The starting design is a 120-residue nanobody (VHH) that has no reliably predicted position on its target, a ribosomal subunit interface protein from the Parcubacteria group. All structures and changes in binding described here are computed from modelled interfaces, not measured.

Target sequence: MKFIIRSSDVKISEDLKDYTEKRIAKLEKFLENVDPDLIEVLVEFARVVGGQKQGEIFEAHINLKIPGKFFRSEVKNENLFSLIDDAKEELEEEIRKFKTKKETLFRRGARSIKKLYGISPLARFRKNK

Starting nanobody: EVQLVESGGGLVQPGGSLRLSCTTSTSILSLYFMGWYRQAPGKQRELVASILRNGAIFYADSMKGRFTISRDNARNTVFLEMNNLTTEDTAVYYCNANRRIRRGYHDSYWGQGTQVTVSS

This is the structural model for those sequences.
């Protein structure tokens, strides 16, 4: 994975950078058909206006890009390190939805081709089903 | 549903030490992000230290080297050891337990706080 981690108003400590890279890199196992060198991650930290007695609230915007698709997470928390865990969970959810949708469209496409051309199941059917 | 109770605050001289405790009502320490926060008069609440679900520990830069967070899961307790205290450390110290439930929704629980006063 290639990381770009930036902010205009939050100090990016070595601890935060290292944690971000380690946690987000664990998403590679859900992208097993993608060369890890083709996975690009942009992380942007910012402060949210804190007029409340609860103190500072932070946000993270994370874009994970692969060939032909990107996944985005936008998370808010009072703790910068917790943002990374929250974002990982959201990105994982988005990746799972993408994989499920891809599987659904593949099945619908196969049925649609069969119906459109009047091809018998034996004539056009993929033997992998 | 989760209750947090801080203790161990009090009056201490500059250069002194204190140990704060945060006891949880149930066995949650491996499920929640645990943190210590403090709020001085007229200031916003600020992070002091965190211990994450996976055991990773992080400190605010100004507390690094002086403060130590730890946990004892068997006693449902998170600790903050504070050393070399100065008058600038005077605040109410709060324990927080936090976790994500789903997109846009968090469980977040706060204790009532314990007062720490550093005065000569």

Residues are numbered sequentially along each chain, not by an antibody scheme. Each step is compared with the parent sequence, the best design up to that point.

## Step 1: position 50

Mutating serine 50 to phenylalanine in the binder's CDR2 is computed to be unfavorable. Neither version settles into a dependable pose, so contacts cannot explain the loss. Ser50 stays.

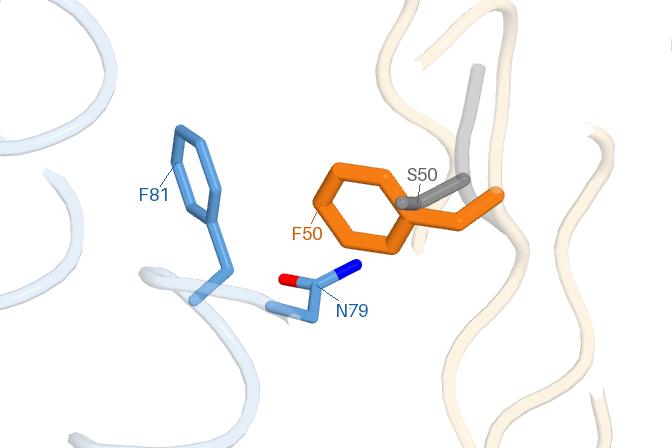
Serine 50 to phenylalanine, with the old side chain in gray, the new one in orange and target residues Asn79 and Phe81 in blue. Throughout, dashed lines are the polar contacts of just the one model drawn; the discussion ignores those that don't recur across predictions.

## Step 2: position 106

Histidine 106 to tyrosine, in CDR3, improves predicted binding. The nanobody now takes up a defined position, with Tyr106 against target Asn77. The larger ring may offer a better packing surface at the end of this target strand. Tyr106 enters the parent sequence.

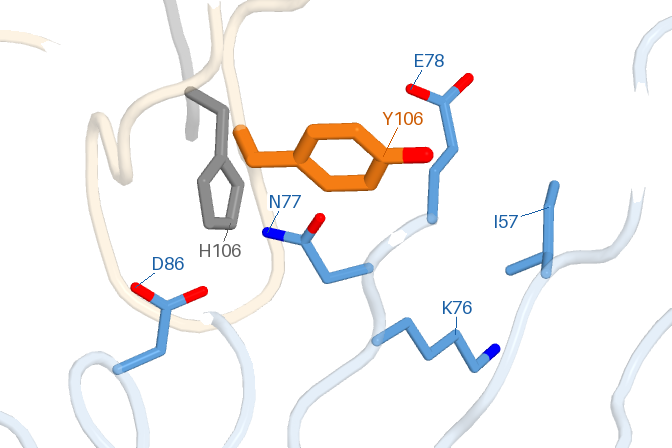
Histidine 106 to tyrosine, near target Lys76, Asn77, Glu78 and Asp86.

## Step 3: position 103

Arginine 103 to lysine, in CDR3, leaves predicted binding about unchanged. Arginine forms salt bridges with target Glu90 and Glu94 and hydrogen-bonds to the backbone of target Arg72. Lysine only grazes Glu90, and binder Arg45 loses contact with target Gln54. A positive charge near this acidic helix may be enough without exact pairing. Arg103 is retained.

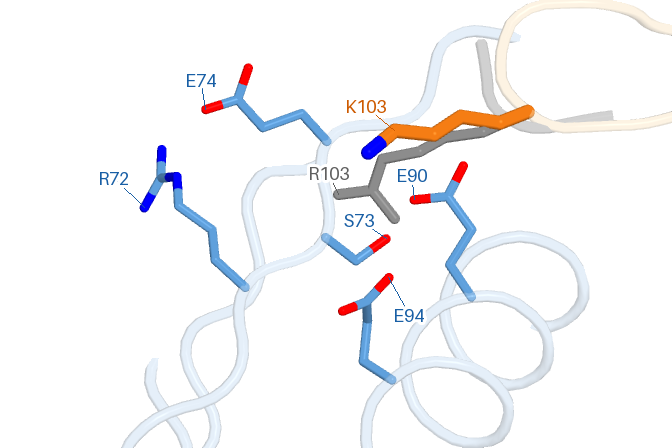
Arginine 103 to lysine, with target Arg72, Glu90 and Glu94.

## Step 4: position 50

Serine 50 to glutamate gives a large predicted loss. The serine hydroxyl hydrogen-bonds to Asn79 in a target loop, whereas the mutant cannot be placed with confidence. Since phenylalanine is also unfavorable here, the site probably has room only for a small side chain. The parent keeps serine.

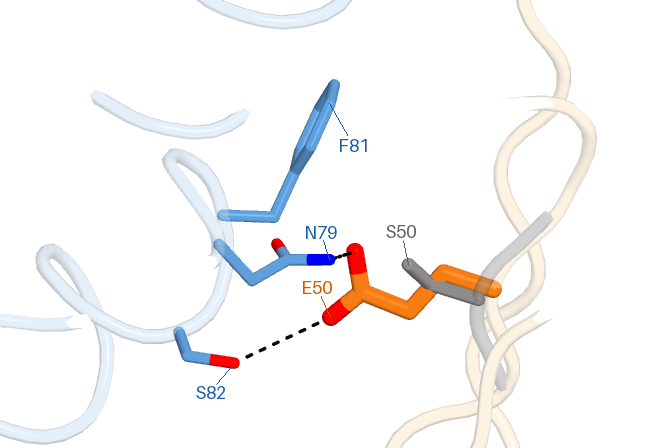
Serine 50 to glutamate, beside target Asn79, Phe81 and Ser82.

## Step 5: position 52

Leucine 52 to tyrosine, in CDR2, makes a much poorer predicted binder. Leucine nestles against the target's Tyr19 and Phe81, and with tyrosine the pose becomes uncertain. A long, rigid ring may not fit where the branched aliphatic chain does. Leu52 remains.

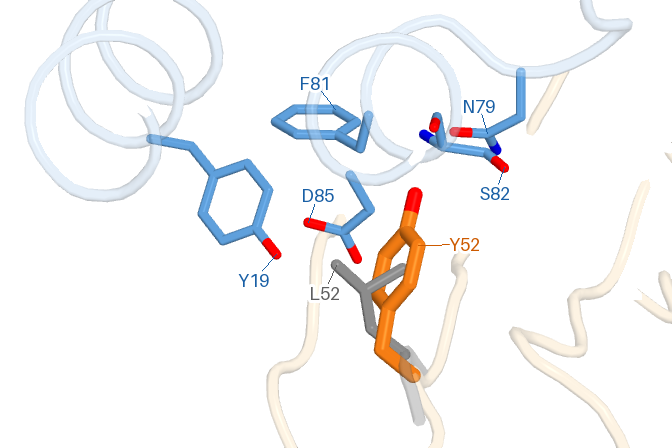
Leucine 52 to tyrosine, laid onto the parent's pose near target Tyr19 and Phe81.

## Step 6: position 33

Phenylalanine 33 to threonine, in CDR1, is computed to be favorable. Where the ring rests against target Ser82, threonine makes a hydrogen bond to it. A small polar side chain plausibly suits this polar neighbor better than a bulky hydrophobic one. Thr33 is carried forward.

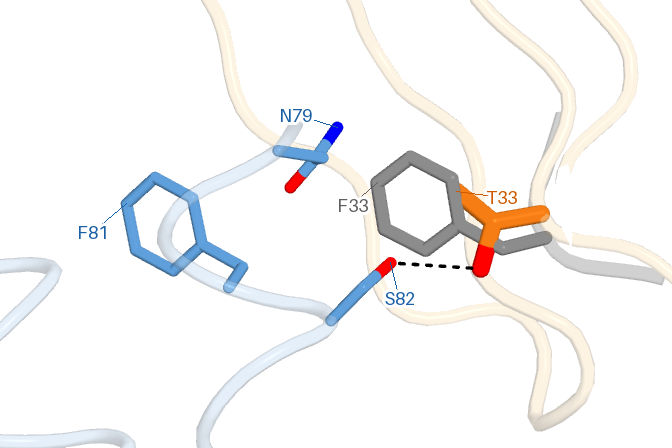
Phenylalanine 33 to threonine, with target Asn79, Phe81 and Ser82.

## Step 7: positions 52 and 103

With leucine 52 to phenylalanine and arginine 103 to isoleucine together, predicted binding is sharply reduced. In the parent, Leu52 meets target Tyr19 and Phe81 while Arg103 pairs with target Glu90 and Glu94. The double mutant has no trustworthy pose. Crowding at 52, loss of charge at 103 or both could be responsible, and neither mutation is kept.

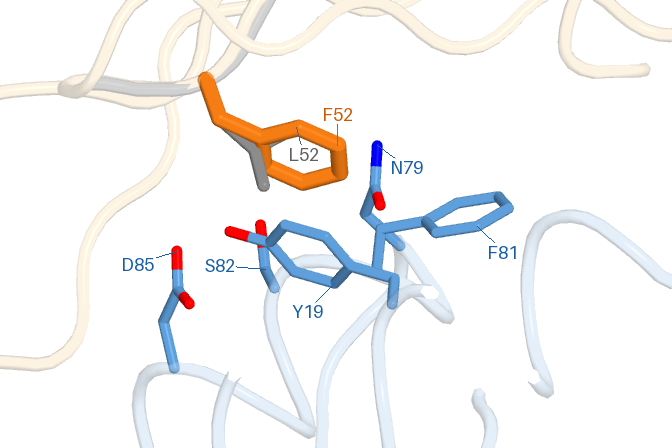
Leucine 52 to phenylalanine, laid onto the parent's pose beside target Tyr19 and Phe81.

## Step 8: position 105

Tyrosine 105 to lysine, in CDR3, is computed to be roughly neutral. Neither side chain makes lasting contact with the target, which likely explains why such different chemistry is tolerated. Tyr105 stays.

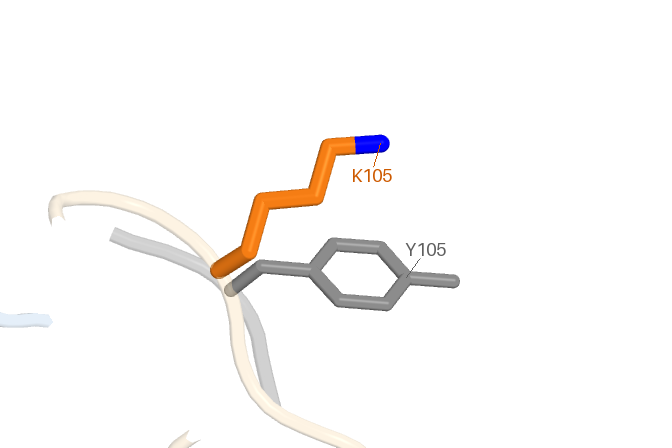
Tyrosine 105 to lysine, with no target residue close enough to draw.

## Step 9: position 98

Asparagine 98 to glutamine, in CDR3, brings no clear predicted gain or loss. Asparagine hydrogen-bonds to target Asn77 and Glu78, and the longer glutamine keeps only the bond to Asn77. Binder Arg45 gains a salt bridge with Glu78. Meanwhile, binder Thr33 loses its bond to target Ser82, and binder Tyr106 leaves Asn77 and Glu78. These exchanges appear to cancel, and the parent sequence stands.

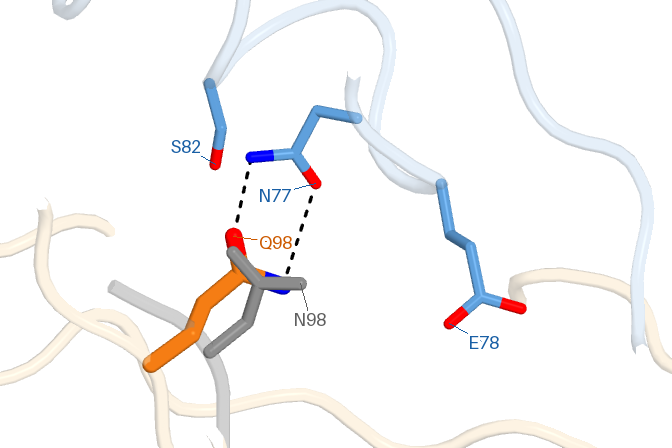
Asparagine 98 to glutamine, near target Asn77, Glu78 and Ser82.

## Step 10: position 52

Leucine 52 to proline is computed to be strongly unfavorable. The nanobody shifts, and proline lies against target Arg23 instead of Tyr19 and Phe81. Binder Thr33, Ser50 and Asn54 lose their hydrogen bonds to target Ser82, Asn79 and Tyr19, respectively. Binder Tyr37 picks up Asn79, but binder Glu46 comes close to the like-charged target Asp15. Proline probably cannot fill leucine's space and may distort CDR2, and it is dropped.

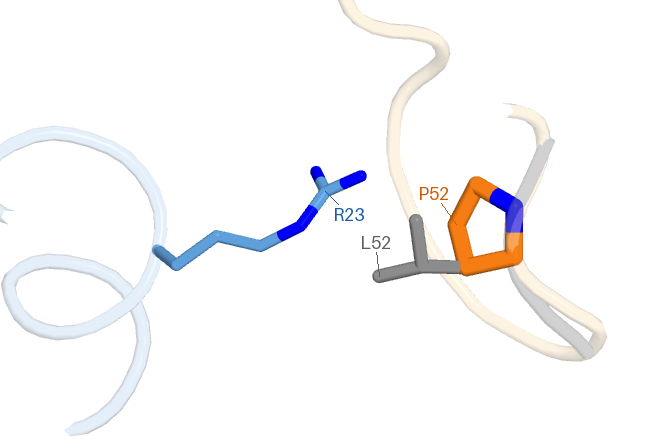
Leucine 52 to proline, with the old binder laid onto the new pose near target Arg23.

## Step 11: position 98

With asparagine 98 to lysine, predicted binding is essentially unchanged. Hydrogen bonds to target Asn77 and Glu78 give way to packing against the former and a salt bridge with the latter. In the binder framework, Tyr37 and Gln44 gain contacts with target Glu78 and Gly55, respectively, and Arg45 bonds backbone to backbone with target Glu56. Binder Thr33 and Tyr106 lose the same contacts as in step 9, suggesting another even trade. Lysine is not adopted.

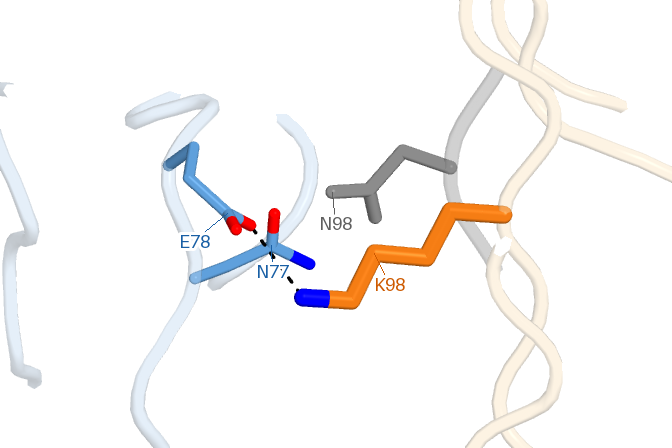
Asparagine 98 to lysine, beside target Asn77 and Glu78.

## Step 12: position 58

Phenylalanine 58 to tyrosine, in CDR2, produces a large predicted loss. Both rings lie against target Asp15, Tyr19 and Phe81, so the contacts do not explain it. The added hydroxyl may be costly to bury without a good partner. Phe58 is retained.

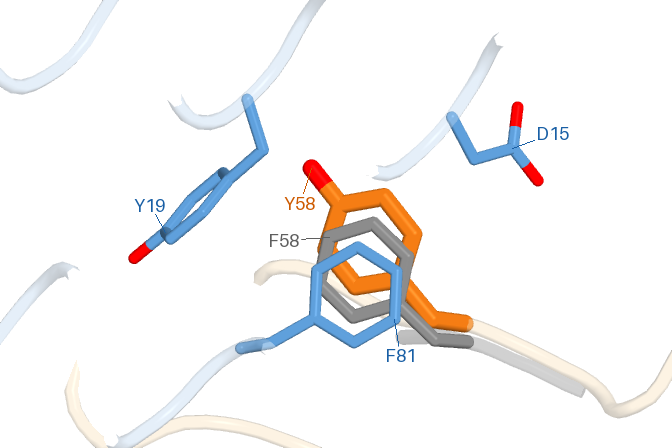
Phenylalanine 58 to tyrosine, with target Asp15, Tyr19 and Phe81.

## Step 13: position 58

Phenylalanine 58 to proline yields a far poorer predicted binder. Proline still touches target Phe81 but no longer reaches Asp15 or Tyr19. Binder Asp61 loses its salt bridge to target Lys11 and approaches the negative Asp15. New packing of binder Gln44 against target Glu56 and binder Leu47 against Phe81 apparently cannot compensate. The parent keeps phenylalanine.

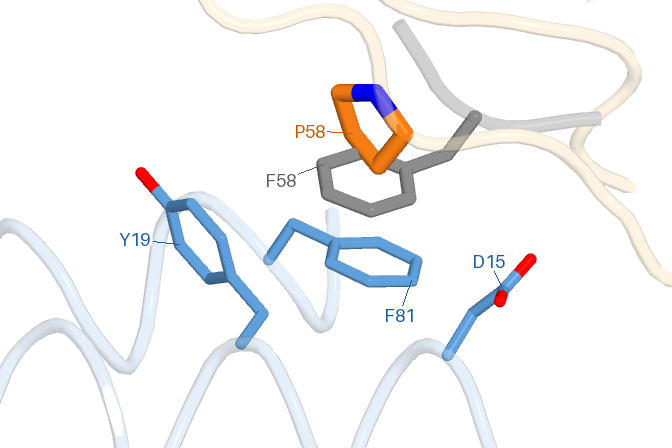
Phenylalanine 58 to proline, near target Asp15, Tyr19 and Phe81.

## Step 14: positions 98 and 108

Combining asparagine 98 to glutamine with serine 108 to histidine, both in CDR3, gives a predicted gain. Both positions give up hydrogen bonds to target Glu78. Gln98 still bonds to target Asn77, while His108 has no consistent target partner. The binder framework now engages Glu78 through Tyr37 packing and an Arg45 salt bridge, and its Leu47 meets target Phe81. Binder Thr33 and Tyr106 again lose the contacts lost in step 9.

Gln98 alone is neutral on the same parent, so the change at 108 matters in this pairing, although it is untested by itself. Its effect is presumably indirect, perhaps freeing Glu78 for the framework. Both mutations join the parent sequence.

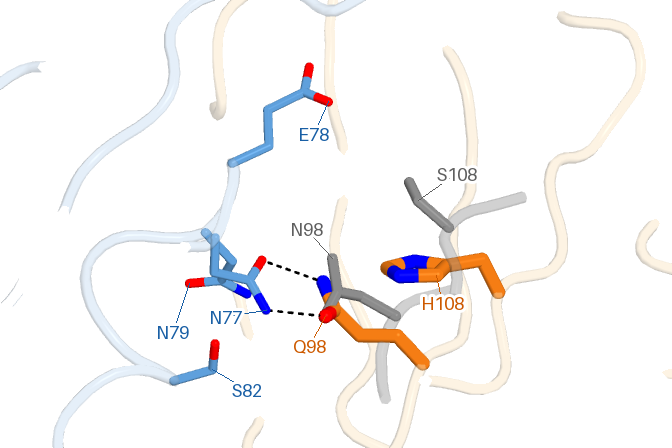
Asparagine 98 to glutamine and serine 108 to histidine, with target Asn77, Glu78, Asn79 and Ser82.

## Step 15: position 100

Arginine 100 to asparagine, in CDR3, greatly reduces predicted binding. Arginine lies against target Asp86 and Glu90 and forms salt bridges with Glu89, Glu90 and Glu93 on the same helix. With asparagine, no reliable pose remains, probably because a short, neutral amide has neither the reach nor the charge for this acidic patch. Arg100 stays.

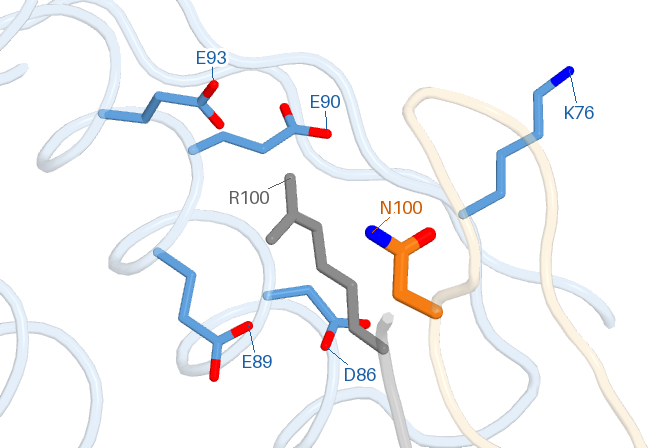
Arginine 100 to asparagine, near target Asp86, Glu89, Glu90 and Glu93.

## The final design

The best design comes from step 14 and carries phenylalanine 33 to threonine, asparagine 98 to glutamine, histidine 106 to tyrosine and serine 108 to histidine. It is a far better predicted binder than the start, with an interface modelled at moderate confidence.

Final nanobody: EVQLVESGGGLVQPGGSLRLSCTTSTSILSLYTMGWYRQAPGKQRELVASILRNGAIFYADSMKGRFTISRDNARNTVFLEMNNLTTEDTAVYYCNAQRRIRRGYYDHYWGQGTQVTVSS

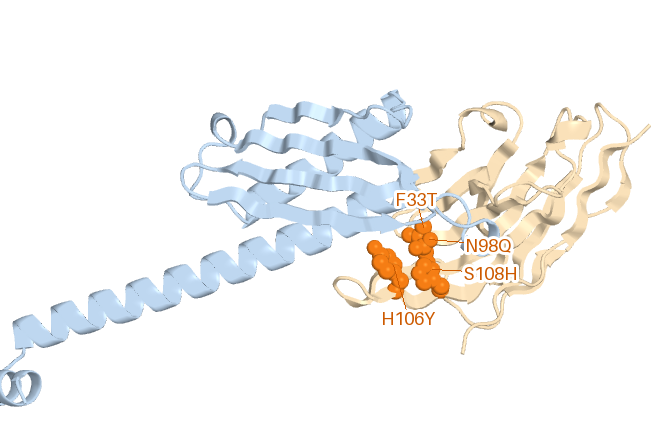
The final complex, with the target in pale blue, the binder in pale orange and the side chains that differ from the start as orange spheres.

## What this target wants

The predictions favor closely fitted hydrophobic side chains against target Tyr19 and Phe81: leucine at binder position 52 and phenylalanine at 58, supported by Leu47 and Ala56. Small polar binder residues border this patch, with Ser50 bonding to target Asn79 and Asn54 to target Tyr19.

Along the target's acidic helix, from Asp86 to Glu94, they favor positive charge, supplied by binder Arg100, Arg53 and Arg103, with lysine tolerated at 103. Tyrosine is preferred to histidine at 106, where it ends up hydrogen-bonded to target Asp86.

Target Asn77 pairs with binder Gln98, and target Glu78 is met by framework Tyr37, Arg45 and Trp110. Binder Asp61 and Lys64 add salt bridges to target Lys11 and Asp15. Threonine is favored over phenylalanine at 33, though its hydrogen bond does not persist, and His108 is favored alongside Gln98.

The predictions argue against bulky or acidic residues at 50, tyrosine or proline at 52 or 58, and a short, neutral side chain at 100. They also disfavor phenylalanine at 52 combined with isoleucine at 103.